# Editing an antibody Fv against a Phytophthora protein

The target is a DNA primase/nucleoside triphosphatase C-terminal domain-containing protein from Phytophthora parasitica, possibly just one domain of it.

Target sequence: MTTASNEGIVNYVNELKESGLNGIVHTESQGQYRVERDIMYQHYQRWCETAGEVPDKRSKFCEKLSKLDKRITFKRYKESGATPYGFFFPIDFNQV

Starting Fv: VH: DVQLQESGPSLVKPSQTLSLTCSVTGDSITKRVWSWIRKFPGNRLEYMGFVGMSGFTLYNPSLKSRISITRDTSKNQYYLDLNSVTTEDTATYYCANIKGEYWGQGTLVTVSA VL: DIVLTQSPATLSVTPGNSVSLSCRASQSVGISLHWYQQKSHESPRLLIKYANQLESGIPSRFSGSGSGTDFTLSINSVETEDFGMYFCQQDSFWPITFGGGTKLEIK

The site spans helical residues around Glu18 and Trp47, strand residues including Glu28 and Tyr33, and loops around Asn22 and Ile91. Binder residues are labelled heavy or light, and unlabelled ones are the target's. Numbering is sequential along each chain. All structures and binding effects here are computed, not measured. Each trial edits the template, the best design so far.

## Trial 1: light Phe93Tyr

Light Phe93, in CDR-L3, has no steady target contact. The predicted effect of tyrosine is neutral, and the template stays. The new ring also finds no lasting partner, which probably explains the tie.

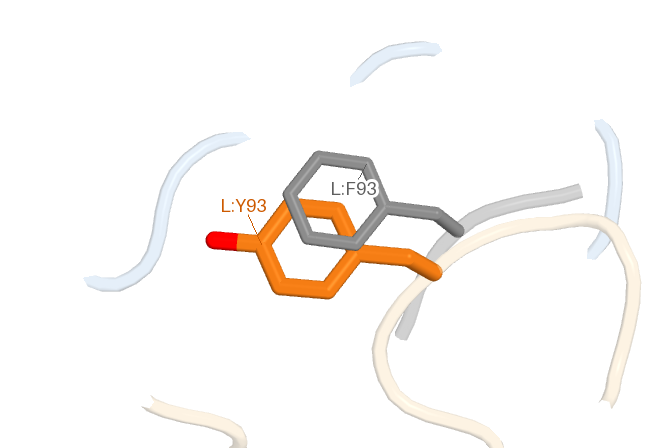
Light Phe93Tyr, with the old side chain gray and the new orange; target residues, blue in close-ups, are too distant to appear. Only one of the repeated predictions is pictured each time, with dashes for its possible hydrogen bonds; a bond that most other predictions lack is treated as absent in the text.

## Trial 2: light Gly30Val

Light Gly30, in CDR-L1, hydrogen-bonds to Glu28 through its backbone. With valine, modelled binding shows a gain, and the edit is carried forward. Valine trades that bond for packing on Glu28 and Ile91, plausibly filling empty space. Light Gln53 gains hydrogen bonds to Asp92 and Gln95, as does light Ser92 to Tyr33.

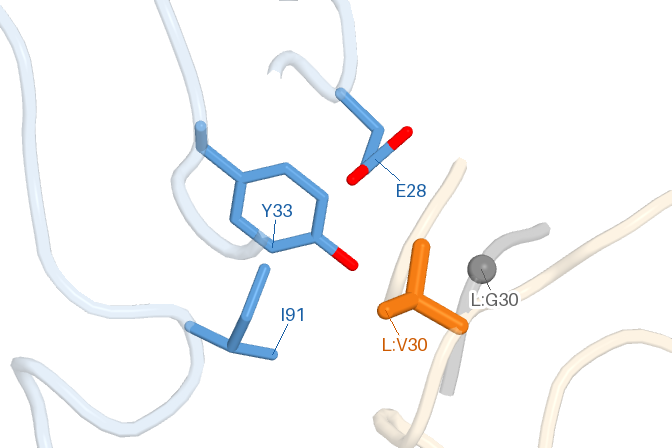
Light Gly30Val beside target Glu28, Tyr33 and Ile91.

## Trial 3: light Asp91Ile + light Ile96Asp

In CDR-L3, light Asp91 grazes Asn22 and Asn94, while light Ile96 rests against Asn22. Predicted affinity for the pair is far lower than the template's. Both new residues only brush Asn22, and heavy Lys99 stops packing against Asn94. Putting a charge in a packing position may be costly, but the edits cannot be separated.

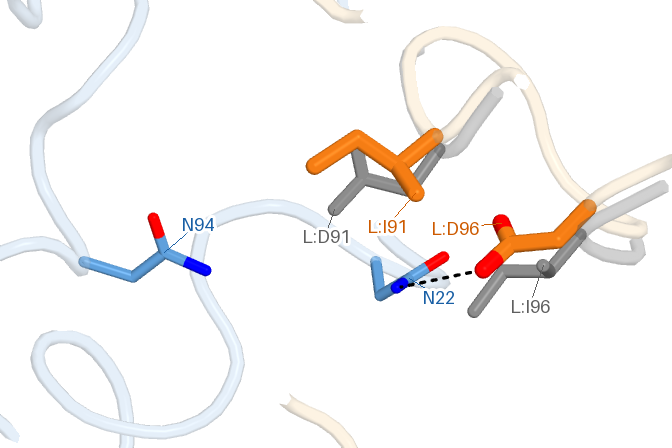
Light Asp91Ile + light Ile96Asp with target Asn22 and Asn94.

## Trial 4: light Val29Ser + light Ser92Asn

Light Val29 skims Tyr33, and light Ser92 hydrogen-bonds to Tyr33 and, through its backbone, His26. According to the model, the pair greatly decreases binding. Light Asn92 keeps those bonds and leans on Tyr33, but light Val30 loses its packing, and heavy Lys99 no longer lies against Asn94. Perhaps light Ser29 supports CDR-L1 poorly, though either edit could be responsible.

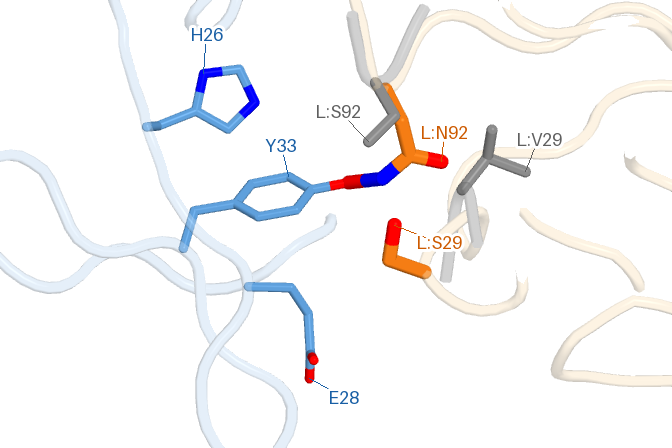
Light Val29Ser + light Ser92Asn near target His26, Glu28 and Tyr33.

## Trial 5: heavy Lys99Asn

Heavy Lys99, in CDR-H3, forms a salt bridge with Glu18 and a hydrogen bond to the Asn94 backbone, packing against both residues. The expected effect of asparagine is much weaker binding. No reliable pose emerges, so its contacts are unknown. A short, neutral side chain presumably cannot replace the charge pairing.

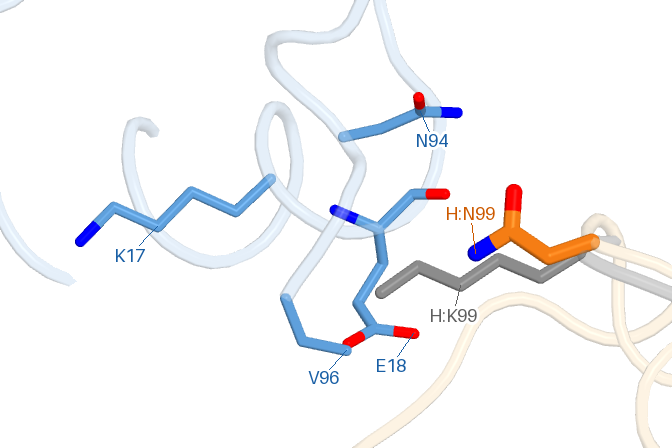
Heavy Lys99Asn laid onto the earlier pose, with target Lys17, Glu18, Asn94 and Val96.

## Trial 6: heavy Phe50Thr + heavy Met53Gln

In CDR-H2, heavy Phe50 meets Asn22, and heavy Met53 lies across Asn14, Glu15 and Glu18. With both edits, the modelled complex is far weaker. Threonine has no stable contact, and glutamine engages only Glu15, adding a hydrogen bond to its backbone. Lost nonpolar packing at either position is the likely cost.

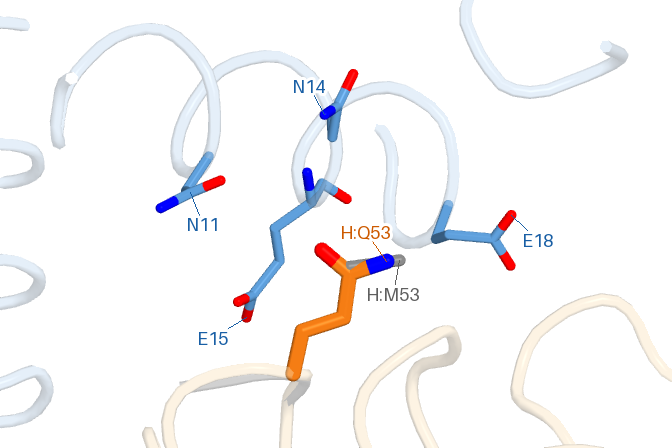
Heavy Met53Gln beside target Asn11, Asn14, Glu15 and Glu18.

## Trial 7: heavy Leu58Thr

Heavy Leu58, in CDR-H2, makes glancing contact with Asn22 and Gly23. Threonine is predicted to be favorable and joins the template. Its own contacts are equally faint, but heavy Phe50 now reaches Ser19 and heavy Phe56 reaches His43, while light Gln53 loses its bond to Asp92. The benefit may be indirect, through the loop settling differently.

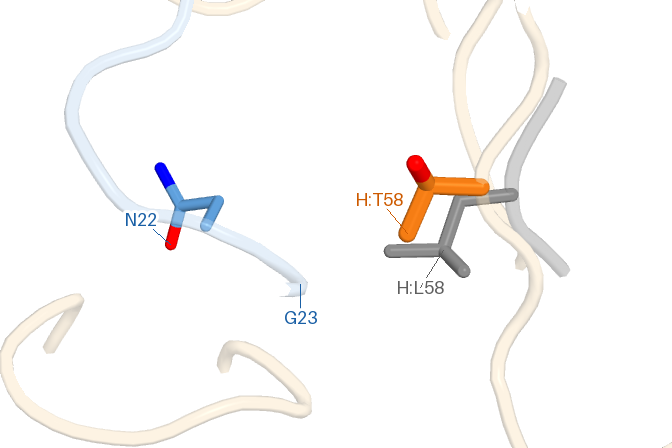
Heavy Leu58Thr near target Asn22 and Gly23.

## Trial 8: heavy Val33Asn

Heavy Val33, in CDR-H1, sits against Glu18 and Ser19. With asparagine, computed binding shows a loss relative to the template. It retains only Glu18, heavy Met53 loses its backbone bond to Glu15, and heavy Ser54 leaves Ala51. A compact nonpolar group seems to fit this helix better than an amide.

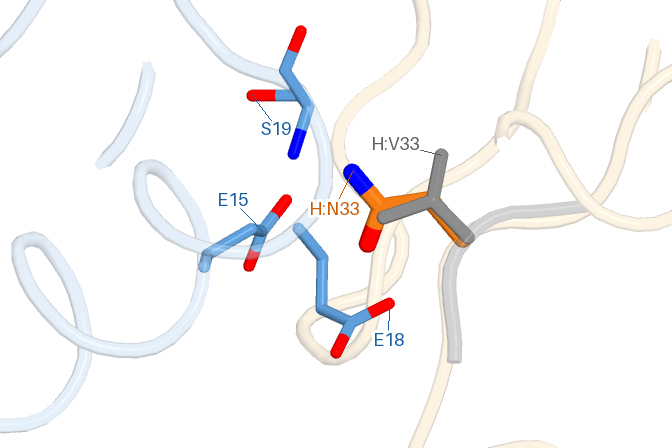
Heavy Val33Asn with target Glu15, Glu18 and Ser19.

## Trial 9: heavy Ile98Leu

Heavy Ile98, in CDR-H3, contacts Ser19. Predicted affinity with leucine is similar, so isoleucine stays. Leucine makes the same contact, suggesting that branching matters little here.

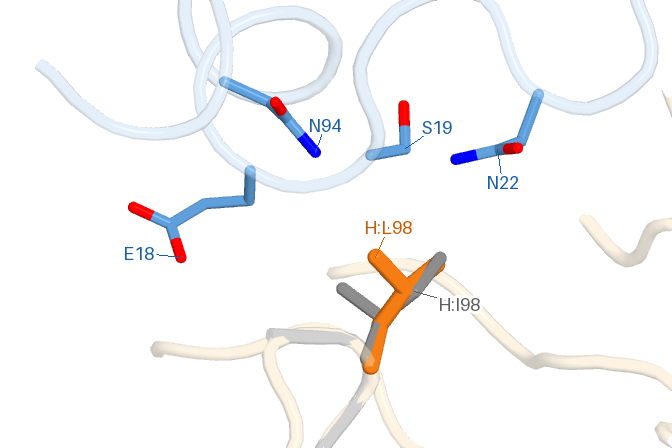
Heavy Ile98Leu among target Glu18, Ser19, Asn22 and Asn94.

## Trial 10: heavy Arg32Thr

Heavy Arg32, in CDR-H1, hardly reaches Glu18. In the model, threonine decreases binding. It gains a hydrogen bond to Glu18, so the contacts do not explain the loss. Arginine's charge may help at a distance from this acidic helix.

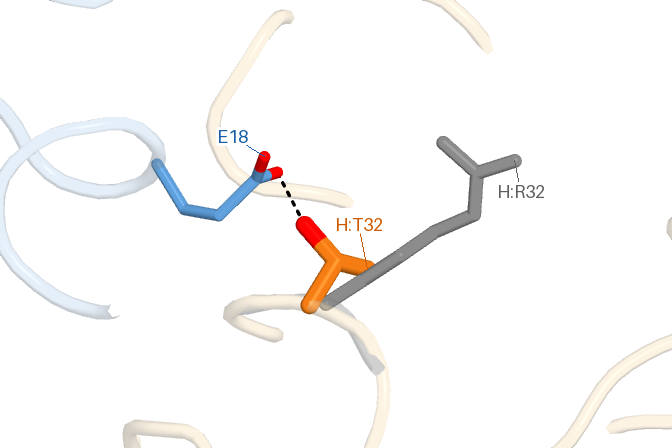
Heavy Arg32Thr beside target Glu18.

## Trial 11: light Ser32Phe

Light Ser32, in CDR-L1, hydrogen-bonds to Tyr33. Phenylalanine is expected to make binding much weaker. The ring replaces that bond with packing on Tyr33 and Ile91, and light Phe93 gains His26. However, heavy Val33 leaves Ser19, heavy Lys99 loses its bond to Asn94, and light Tyr50 stops packing against Asp92. The extra bulk probably shifts the whole interface.

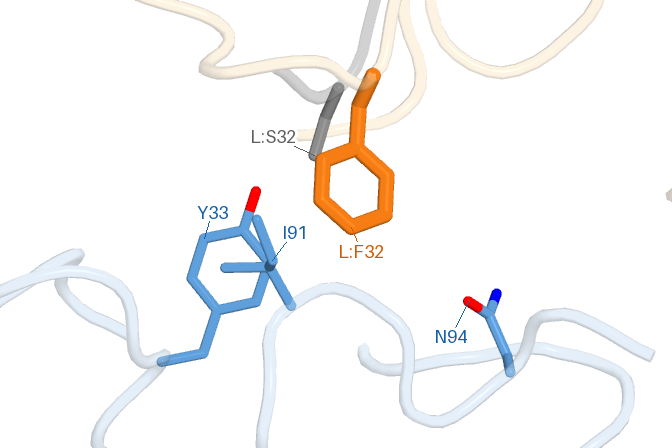
Light Ser32Phe with target Tyr33, Ile91 and Asn94.

## Trial 12: light Asp91Asn + light Phe93Tyr

Light Asp91 lightly touches Asn22 and Asn94, and light Phe93 now grazes His26. With both edits, the predicted complex is tighter, and it becomes the template.

Light Asn91 hydrogen-bonds to the backbone of Asn94 and Gln95, while light Tyr93 lies against His26 and bonds to the Glu28 backbone. Light Tyr50 shifts its Asn94 bond to that residue's backbone. Heavy Lys99 keeps its salt bridge but loses its Glu18 packing and Asn94 bond.

Unlike a carboxylate, an amide can donate hydrogen bonds, which may suit the target's tail. Tyrosine alone was neutral on an earlier template, but asparagine is untested alone, so the gain belongs to the pair.

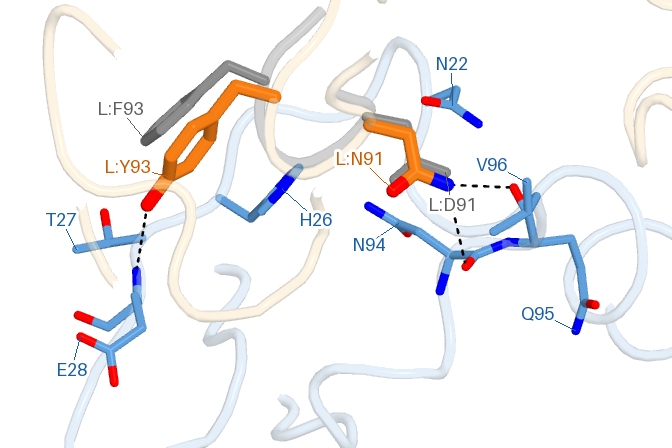
Light Asp91Asn + light Phe93Tyr with target His26, Glu28, Asn94 and Gln95.

## Trial 13: heavy Gly52Leu + light Val30Leu

Heavy Gly52 skirts Glu15, and light Val30 covers Glu28 and Ile91. The prediction for the pair is unfavorable. Heavy Leu52 presses on Glu15 and light Leu30 adds Tyr33, but heavy Val33 loses Ser19, and heavy Met53 loses Asn14 and its backbone bond to Glu15. Crowding by either leucine is plausible.

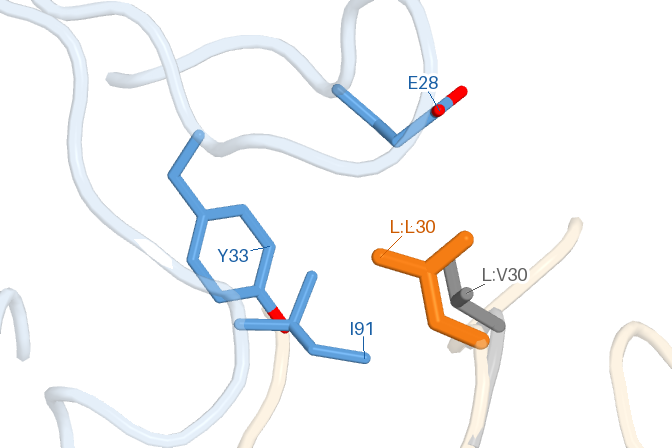
Light Val30Leu beside target Glu28, Tyr33 and Ile91.

## Trial 14: light Tyr50Arg

Light Tyr50, in CDR-L2, bonds to the backbone of Asp92 and Asn94 and lies against Asp92 and Val96. With arginine, computed binding is level with the template, which stays. The bonds survive, apparently mattering more than the lost Val96 contact or heavy Met53's release of Asn14.

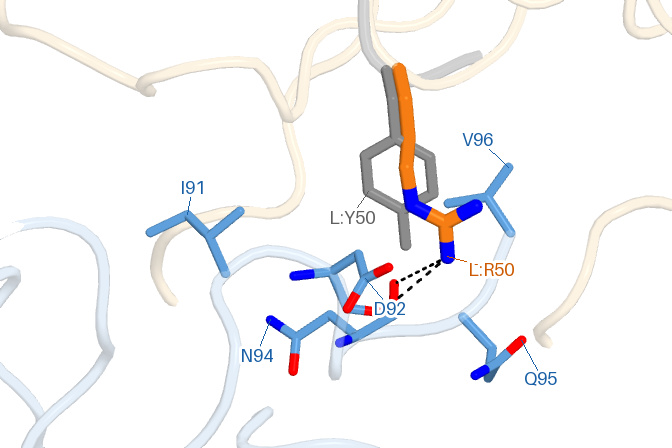
Light Tyr50Arg near target Asp92, Asn94 and Val96.

## Trial 15: heavy Phe56Trp

Heavy Phe56, in CDR-H2, nestles among His43, Arg46, Trp47 and Thr50. Predicted affinity with tryptophan is far lower. The larger ring loses His43, while heavy Lys99 regains its Glu18 packing and Asn94 bond, and light Tyr50's Asn94 bond moves off the backbone. A poorer fit is possible, but the contacts hardly explain so large a loss.

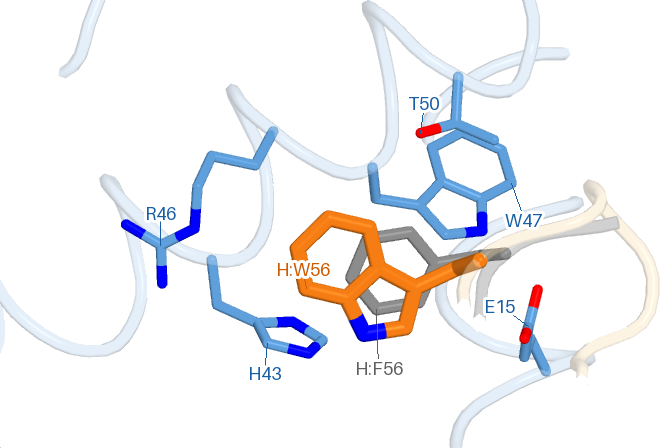
Heavy Phe56Trp among target His43, Arg46, Trp47 and Thr50.

## Trial 16: heavy Lys99Tyr

Heavy Lys99 now pairs with Glu18 and lies along Gln95 and Val96. The expected effect of tyrosine is much weaker binding. The Fv adopts a different pose, with the ring against Gln42 and Arg46. As with asparagine, this suggests that the salt bridge helps set the orientation.

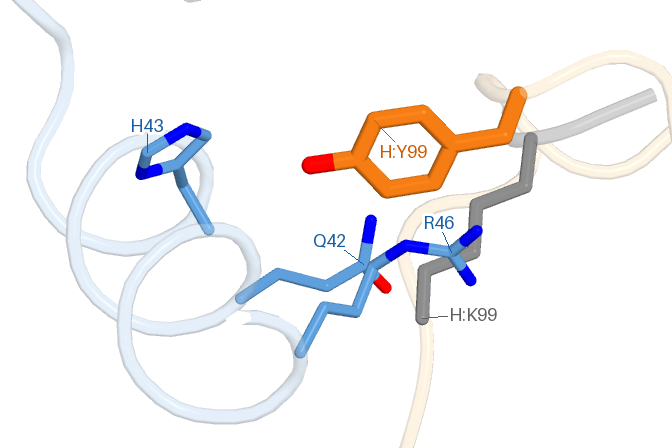
Heavy Lys99Tyr with the old binder laid onto the new pose, near target Gln42, His43 and Arg46.

## The resulting design

The best design comes from trial 12 and carries heavy Leu58Thr + light Gly30Val + light Asp91Asn + light Phe93Tyr. Its predicted binding is far better than the starting Fv's, and its interface is confidently modelled.

Final Fv: VH: DVQLQESGPSLVKPSQTLSLTCSVTGDSITKRVWSWIRKFPGNRLEYMGFVGMSGFTTYNPSLKSRISITRDTSKNQYYLDLNSVTTEDTATYYCANIKGEYWGQGTLVTVSA VL: DIVLTQSPATLSVTPGNSVSLSCRASQSVVISLHWYQQKSHESPRLLIKYANQLESGIPSRFSGSGSGTDFTLSINSVETEDFGMYFCQQNSYWPITFGGGTKLEIK

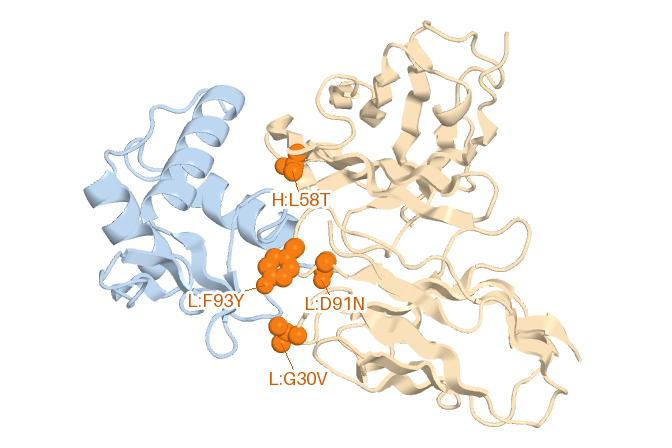
The final complex, with the target pale blue, the binder pale orange and side chains that differ from the start as orange spheres.

## What this target wants

On the helices, the predictions favor a positive charge at heavy 99 opposite Glu18, compact nonpolar valine at heavy 33, and phenylalanine at heavy 56. Heavy Phe50 and heavy Met53 supply further packing, though they are only tested together. Threonine is preferred to leucine at heavy 58, and arginine to threonine at heavy 32.

Along the strands and tail, they favor valine at light 30, a small hydrogen-bonding residue at light 32, and light Asn91 with light Tyr93 to engage the target's backbone. Heavy 98 tolerates leucine, and light 50 tolerates arginine.

The predictions argue against removing the salt bridge, enlarging light 32 or heavy 56, and placing an amide at heavy 33. Paired edits also caution against charge at light 96 and bulk at heavy 52. A new local contact often fails to help when established ones are lost elsewhere.